Researcher: The target is a bacterial protein with a polymerase beta nucleotidyltransferase domain, and the starting design is a helical minibinder of 85 residues.

Target sequence: MNDLAARTGLPAAAVQAIQQVLAACPAVKQALLYGSRAKGNYKRGSDIDLTLKGDALTYRDLLRLMDELDDLLLPYMIDLSLYAQIDNPALREHIDRVGVVFYQR

Starting binder: SNEEEKLEKLKAIRRNMLIAAKKPPEEAKFYYYQAKSILMELVNKGITSKADVAILIYILDVLASDRPDFEKYIEEFFEVLAKVQ

A model of the two together, with the target as the first chain:
């Protein structure tokens, strides 16, 4: 089993399905998981907080990826953002400190 | 198209289920009933058959009752929902 699934409390199949959506977008170079699932204090229904890195990522890419993730019909709310678009310094520091690599190209 | 409407309705059912999971049981019932209403719209329009969604209807009725161990029913619901697509 994928160590990421054990660490995050997500089923391996869910992790793999999300990674496959991300892999299909060449502009995505890295996805970082943050929030409760990265810290290990998640509950069963906790959101999946992901931020994307990649110099070629656009807002159009973000919208398309959000729609494709929704199409998976997974039982999790997925909060997706572009790291470069995050203006909040405290949030950026949190991600930099606790972020777990969810996907790496 | 019927396939586009089906996917949009399945996504709406998913949203209701996710909201319900974050609510107290009494409030959650409203969202389970909404999910069932959307599912029945697909059946009534002939987009899905009643046989194809029978287990989903059963699970929604169970979730609207006061039953322990809701989480295993929610997991099964989403597994079946993905197959209806």
């Amino acid at each position: 089993m994928n160590d990421l699934a054990a660490r995050t409390g997500l089923p391996a199949a869910a992790v793999q399905a999300i990674q496959q959506v991300l892999a299909a977008c060449p502009a995505v170079k890295q996805a970082l998981l943050y929030g409760s699932r990265a810290k290990g204090n998640y509950k069963r229904g906790s959101d999946i907080d992901l931020t994307l890195k990649g110099d070629a990522l656009t807002y159009r890419d973000l919208l398309r990826l959000m729609d494709e993730l929704d199409d998976l019909l997974l039982p999790y709310m997925i909060d997706l953002s572009l790291y470069a678009q995050i203006d909040n310094p405290a949030l950026r520091e949190h991600i930099d400190r606790v972020g777990v690599v969810f996907y790496q190209r | 198209s019927n396939e586009e409407e089906k996917l949009e309705k399945l996504k709406a059912i998913r949203r209701n289920m996710l909201i319900a999971a974050k609510k107290p049981p009494e409030e959650a019932k409203f969202y389970y009933y909404q999910a069932k209403s959307i599912l029945m719209e697909l059946v009534n329009k002939g987009i899905t058959s009643k046989a194809d969604v029978a287990i989903l209807i059963y699970i929604l009725d169970v979730l609207a009752s006061d039953r322990p161990d809701f989480e295993k029913y929610i997991e099964e619901f989403f597994e079946v929902l993905a197959k209806v697509q």

Where does the binder sit?

Modeller: Its first and fourth helices face a site made of the target's helical Asp67, Asp70 and Asp71, a loop from Leu73 to Met77, and another loop bearing Arg44 and Asp47. Every structure and outcome here is computed, with no experiment to confirm it.

Researcher: The binder's Glu71, on helix 4, packs against the target's Arg44 and forms a salt bridge with it. Does Glu71Asp improve binding?

Modeller: No, predicted binding stays about the same. The shorter acid keeps the packing and the bridge, so its reach seems sufficient. The starting design remains the current lead.

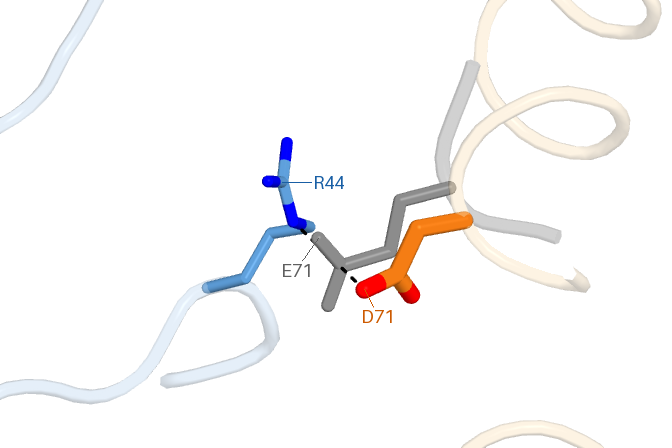
Glu71Asp beside the target's Arg44, with the old side chain gray, the new one orange and target residues blue. Dashes in these pictures mark polar contacts in a single prediction; the discussion ignores those that don't recur across predictions.

Researcher: Is Glu71Gln, at that same Arg44 contact, a downgrade?

Modeller: No, it is modelled as a lateral move, and the lead stands. Glutamine still lies against Arg44 without a salt bridge, suggesting that the charge is dispensable.

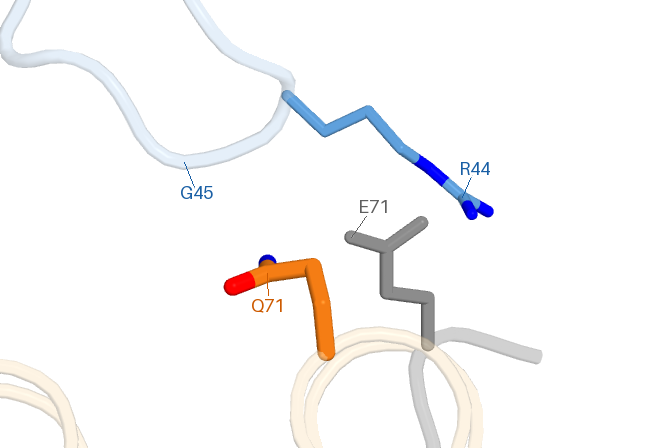
Glu71Gln with the target's Arg44 and Gly45.

Researcher: The binder's Ala82, on helix 4, just grazes the target's Leu73. Is Ala82Lys better, worse or equivalent?

Modeller: A far better binder by prediction, and it becomes the current lead. Lysine only brushes the target's Leu72 and Leu73, which hardly explains so large a gain.

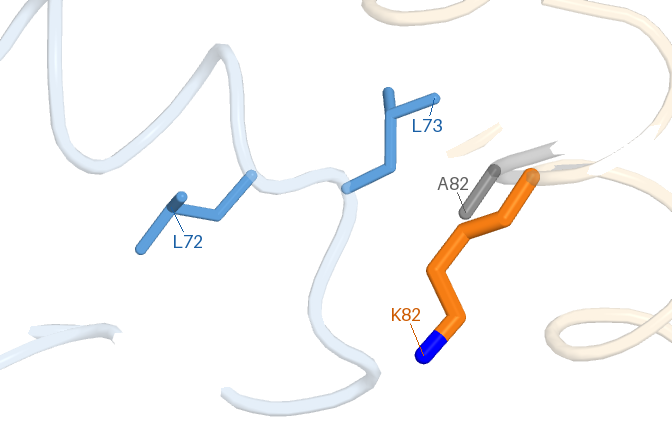
Ala82Lys with the target's Leu72 and Leu73.

Researcher: On helix 1, the binder's Arg14 pairs with the target's Asp70, rests on Leu73 and hydrogen-bonds to the backbone of Leu74 and Tyr76. Does Arg14Phe strengthen binding?

Modeller: No, it is predicted to bind far worse, with no reliable placement on the target. A phenyl ring offers neither positive charge nor hydrogen-bond donors, so it probably cannot replace that anchor.

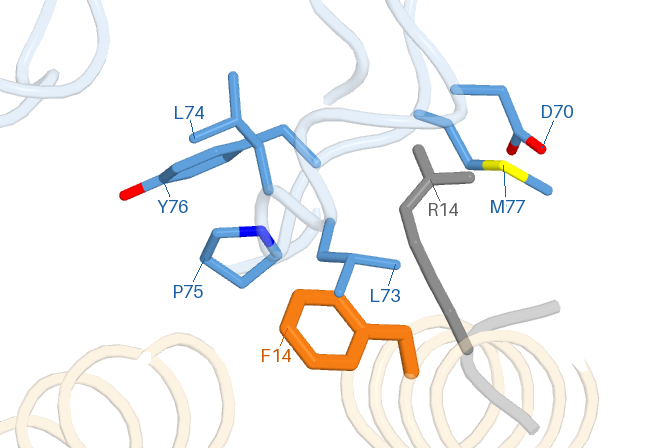
Arg14Phe with the target's Asp70 and Leu73 through Met77.

Researcher: The binder's Phe30, on helix 2, has no consistent contact with the target. Should Phe30Lys count as a downgrade?

Modeller: No, a computed upgrade, and we carry it forward. Lysine makes no lasting contact either, so any benefit is presumably indirect, perhaps through the binder's own surface or charge.

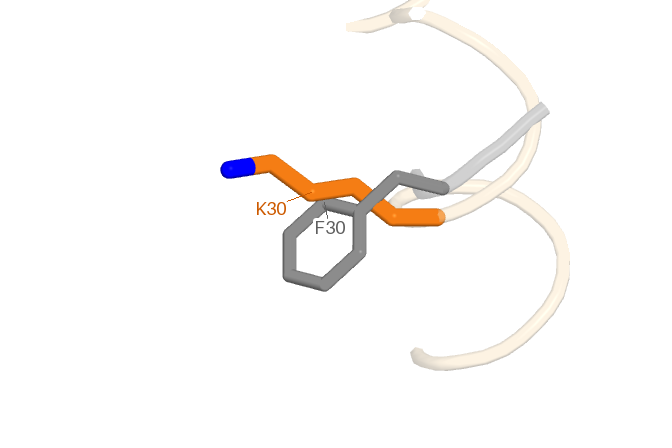
Phe30Lys, with no target residue near enough to draw.

Researcher: The binder's Phe78, on helix 4, lies against the target's Leu74 and Pro75. How do you rate Phe78Leu?

Modeller: A worse binder in the prediction. Leucine keeps Pro75 but loses Leu74. The binder's Leu18 also slips off Pro75, while its Leu7 gains Leu73. In this pose, the smaller side chain may cover the hydrophobic loop less well.

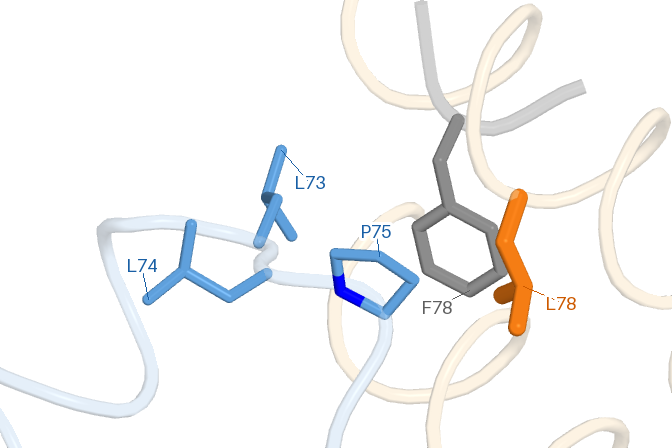
Phe78Leu with the target's Leu73, Leu74 and Pro75.

Researcher: In the current lead, Met17 on helix 1 has no stable target contact, and Glu71 only skims the target's Arg44. Does Met17Leu/Glu71Gln help?

Modeller: Yes, predicted binding goes up, and both swaps join the lead. Leu17 makes no regular contact, while Gln71 settles against the target's Arg44 and Gly45. The binder's Glu75 adds packing on Arg44, and its Phe78 on Leu73. Glu71Gln alone was neutral in an earlier background, but Met17Leu is untested alone, so neither can claim the credit.

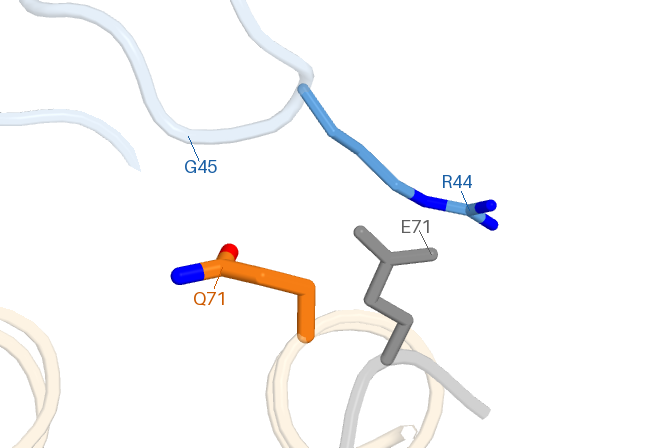
Glu71Gln, one of the paired swaps, with the target's Arg44 and Gly45.

Researcher: The binder's Thr48 sits in a loop without a persistent target contact. Is Thr48Ile a step down?

Modeller: Yes, a predicted downgrade. Isoleucine does not engage the target either, so contacts give no explanation. Losing the hydroxyl might unsettle the binder's loop.

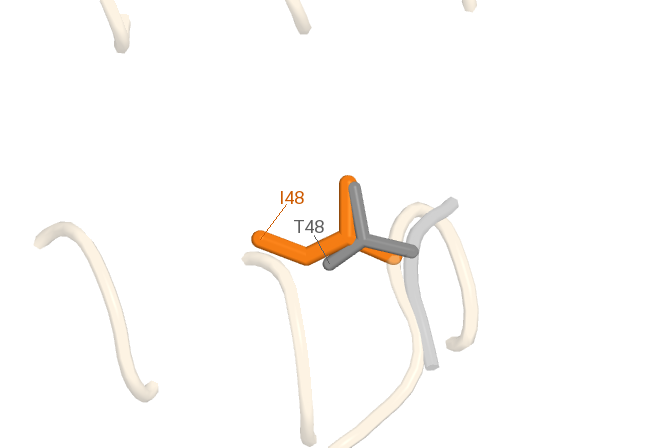
Thr48Ile, with no target residue close by.

Researcher: Gln34, on the binder's helix 2, also lacks a regular target contact. What is your verdict on Gln34Lys?

Modeller: Equivalent, as modelled, so the lead is unchanged. Lysine gains no contact, and added positive charge is apparently no automatic benefit.

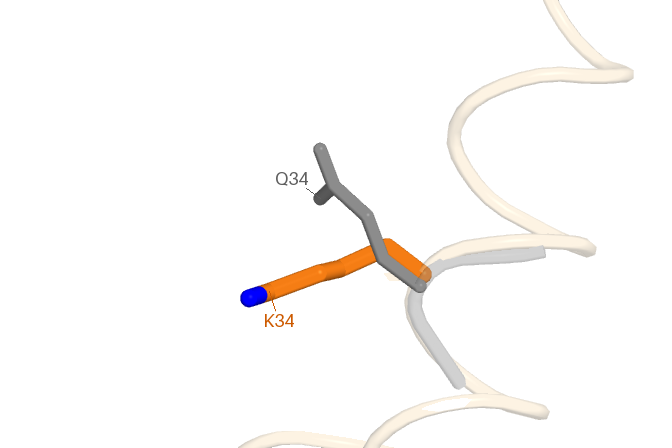
Gln34Lys, with no target residue in drawing range.

Researcher: Lys36, on that same helix, has no firm contact with the target. Does Lys36Tyr bind better?

Modeller: No, it is expected to bind far worse, and its position on the target becomes uncertain. No direct contact accounts for that, though the bulky ring could disturb the binder's fold.

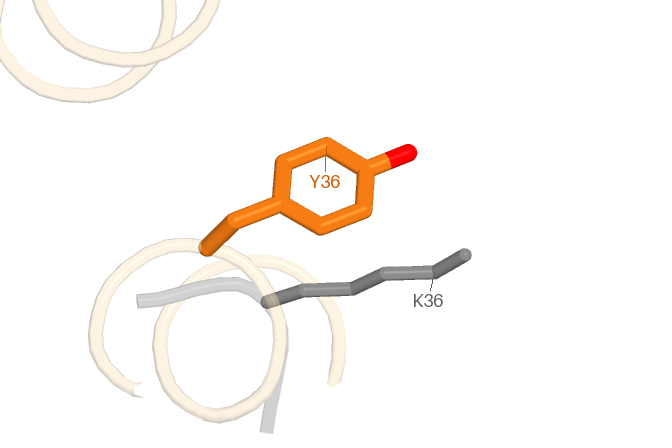
Lys36Tyr laid onto the earlier design's pose, with no target residue nearby.

Researcher: The binder's Leu7, on helix 1, now only lightly touches the target's Asp71. Is Leu7Phe a downgrade?

Modeller: Yes, a large one by prediction. The ring packs against that aspartate, and the binder's Gln85 loses the target's Leu73. A big hydrophobic group is probably a poor neighbour for a carboxylate, despite the closer contact.

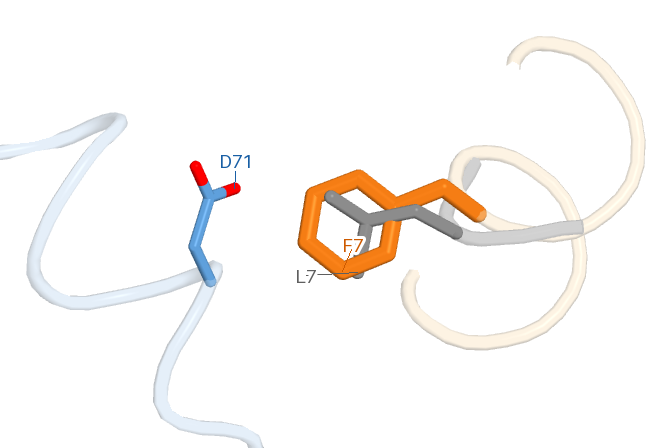
Leu7Phe with the target's Asp71.

Researcher: On helix 4, the binder's Gln71 rests on the target's Arg44 and Gly45, and its Lys72 grazes Arg44. Is Gln71Leu/Lys72Ser better, worse or equivalent?

Modeller: Worse, as computed. Leu71 keeps Arg44 but loses Gly45, and Ser72 still only grazes Arg44. Leucine may suit this polar spot poorly, but either swap could be responsible.

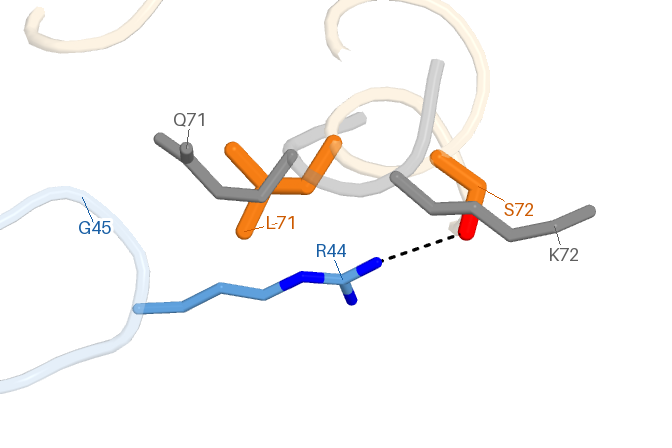
Gln71Leu/Lys72Ser with the target's Arg44 and Gly45.

Researcher: The binder's loop residue Ile47 has no consistent target contact, Lys72 skims the target's Arg44, and Phe78 covers its Leu73, Leu74 and Pro75. Does Ile47Leu/Lys72Ser/Phe78Glu improve binding?

Modeller: No, predicted binding is far worse, and no dependable pose emerges. Putting a charge against that hydrophobic loop is a plausible cause, though this mutant cannot separate the three swaps.

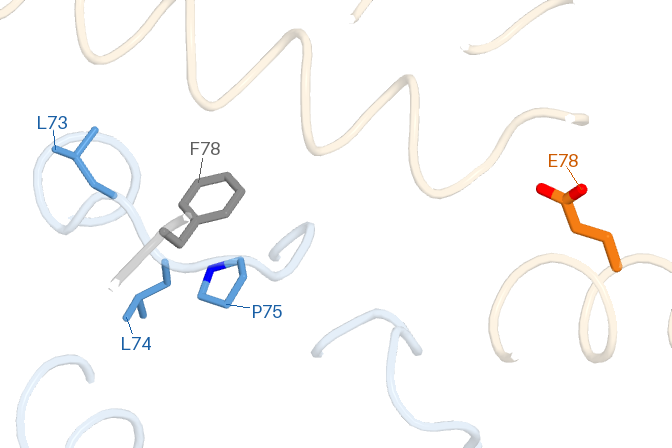
Phe78Glu from the triple mutant, laid onto the earlier design's pose, with the target's Leu73, Leu74 and Pro75.

Researcher: Back to the binder's Gln71, against the target's Arg44 and Gly45. Is Gln71Val a downgrade?

Modeller: Yes, a modelled downgrade. Valine holds Arg44 but not Gly45. Glutamate, aspartate and glutamine were interchangeable earlier, so this pose seems to prefer a polar residue here. Valine is also a poor helix former.

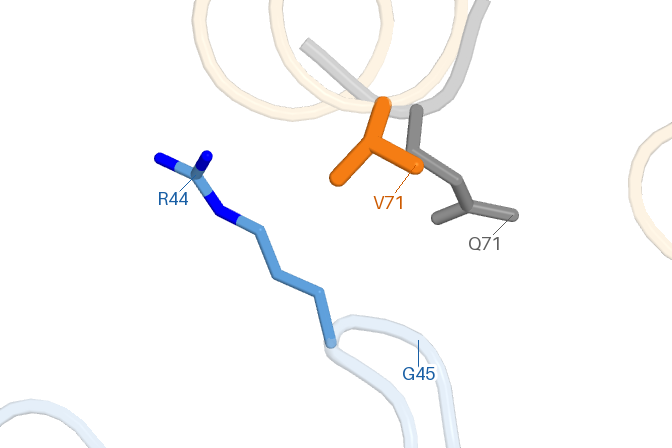
Gln71Val with the target's Arg44 and Gly45.

Researcher: The binder's Lys11, on helix 1, forms salt bridges with the target's Asp67 and Asp71 and packs against Asp70 and Asp71. How does Lys11His compare?

Modeller: A far worse binder by prediction, with no trustworthy pose. Histidine is shorter and mostly uncharged at neutral pH, so it probably cannot span and pair with those acids.

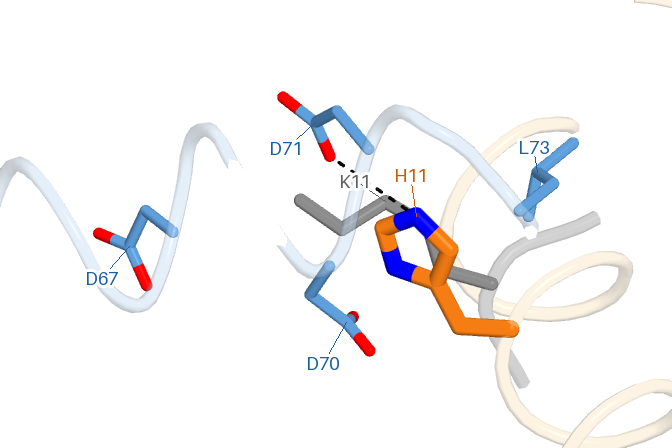
Lys11His with the target's Asp67, Asp70, Asp71 and Leu73.

Researcher: The binder's Leu7 brushes the target's Asp71, Leu10 on helix 1 rests on Leu73, and Phe78 covers Leu73 through Pro75. Does Leu7Ser/Leu10Thr/Phe78Tyr bind better?

Modeller: Yes, predicted binding goes up, and this mutant takes the lead. The pose shifts: Thr10 stays on the target's Leu73, but Ser7 and Tyr78 make no lasting contact, and the binder's Gln71 and Glu75 leave Arg44. Helix 3 moves in, with Ile55 on Leu73, and Tyr58 and Ile59 on Pro75. That new packing may explain the gain, which cannot be assigned to any one swap.

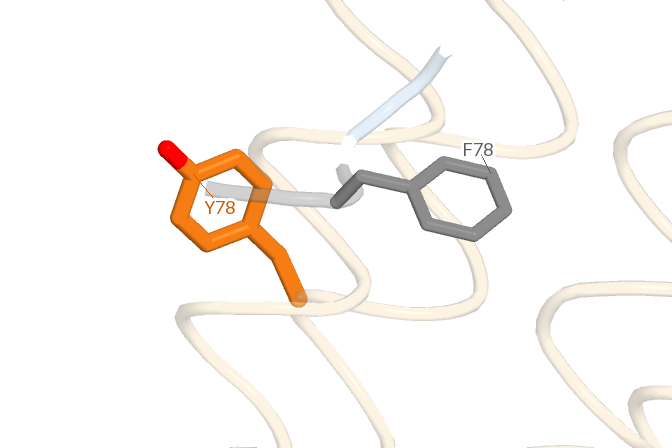
Phe78Tyr from the triple mutant, with the old binder laid onto the new pose and no target residue near enough to draw.

Researcher: Which design is best overall?

Modeller: That one, which is predicted to bind far better than the start and has a confidently modelled interface. It carries Leu7Ser/Leu10Thr/Met17Leu/Phe30Lys/Glu71Gln/Phe78Tyr/Ala82Lys.

Final binder: SNEEEKSEKTKAIRRNLLIAAKKPPEEAKKYYYQAKSILMELVNKGITSKADVAILIYILDVLASDRPDFQKYIEEFYEVLKKVQ

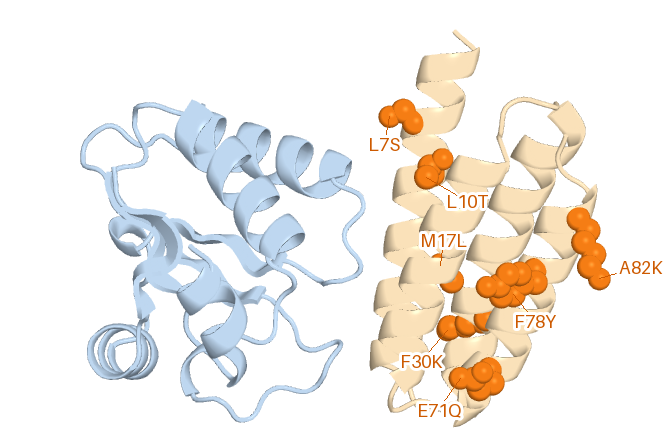
The whole final complex, with the target pale blue, the binder pale orange and side chains that differ from the start as orange spheres.

Researcher: So what does this target want from a binder?

Modeller: The predictions favor long, positive side chains on helix 1: Lys11 for the target's Asp67 and Asp71, and Arg14 for Asp70 and the neighbouring loop backbone. The binder's Lys22 also pairs with the target's Asp47, though no swap tests it.

They also favor nonpolar cover for the target's Leu73 to Met77 loop, finally supplied by the binder's Thr10, Leu18, Ile55, Tyr58, Ile59 and Val62. At the target's basic loop, the binder's Asp61 pairs with Arg44, Val62 and Ser65 pack against it, and Asp66 pairs with Lys43. While helix 4 faces the site, an aromatic at binder position 78 and a polar residue at 71 seem preferred, but the shifted pose uses neither contact.

The predictions argue against rings in place of the binder's Lys11 or Arg14, and against phenylalanine at position 7. Residues with little or no contact matter too: they favor lysine at binder positions 30 and 82, and avoiding tyrosine at 36 and isoleucine at 48.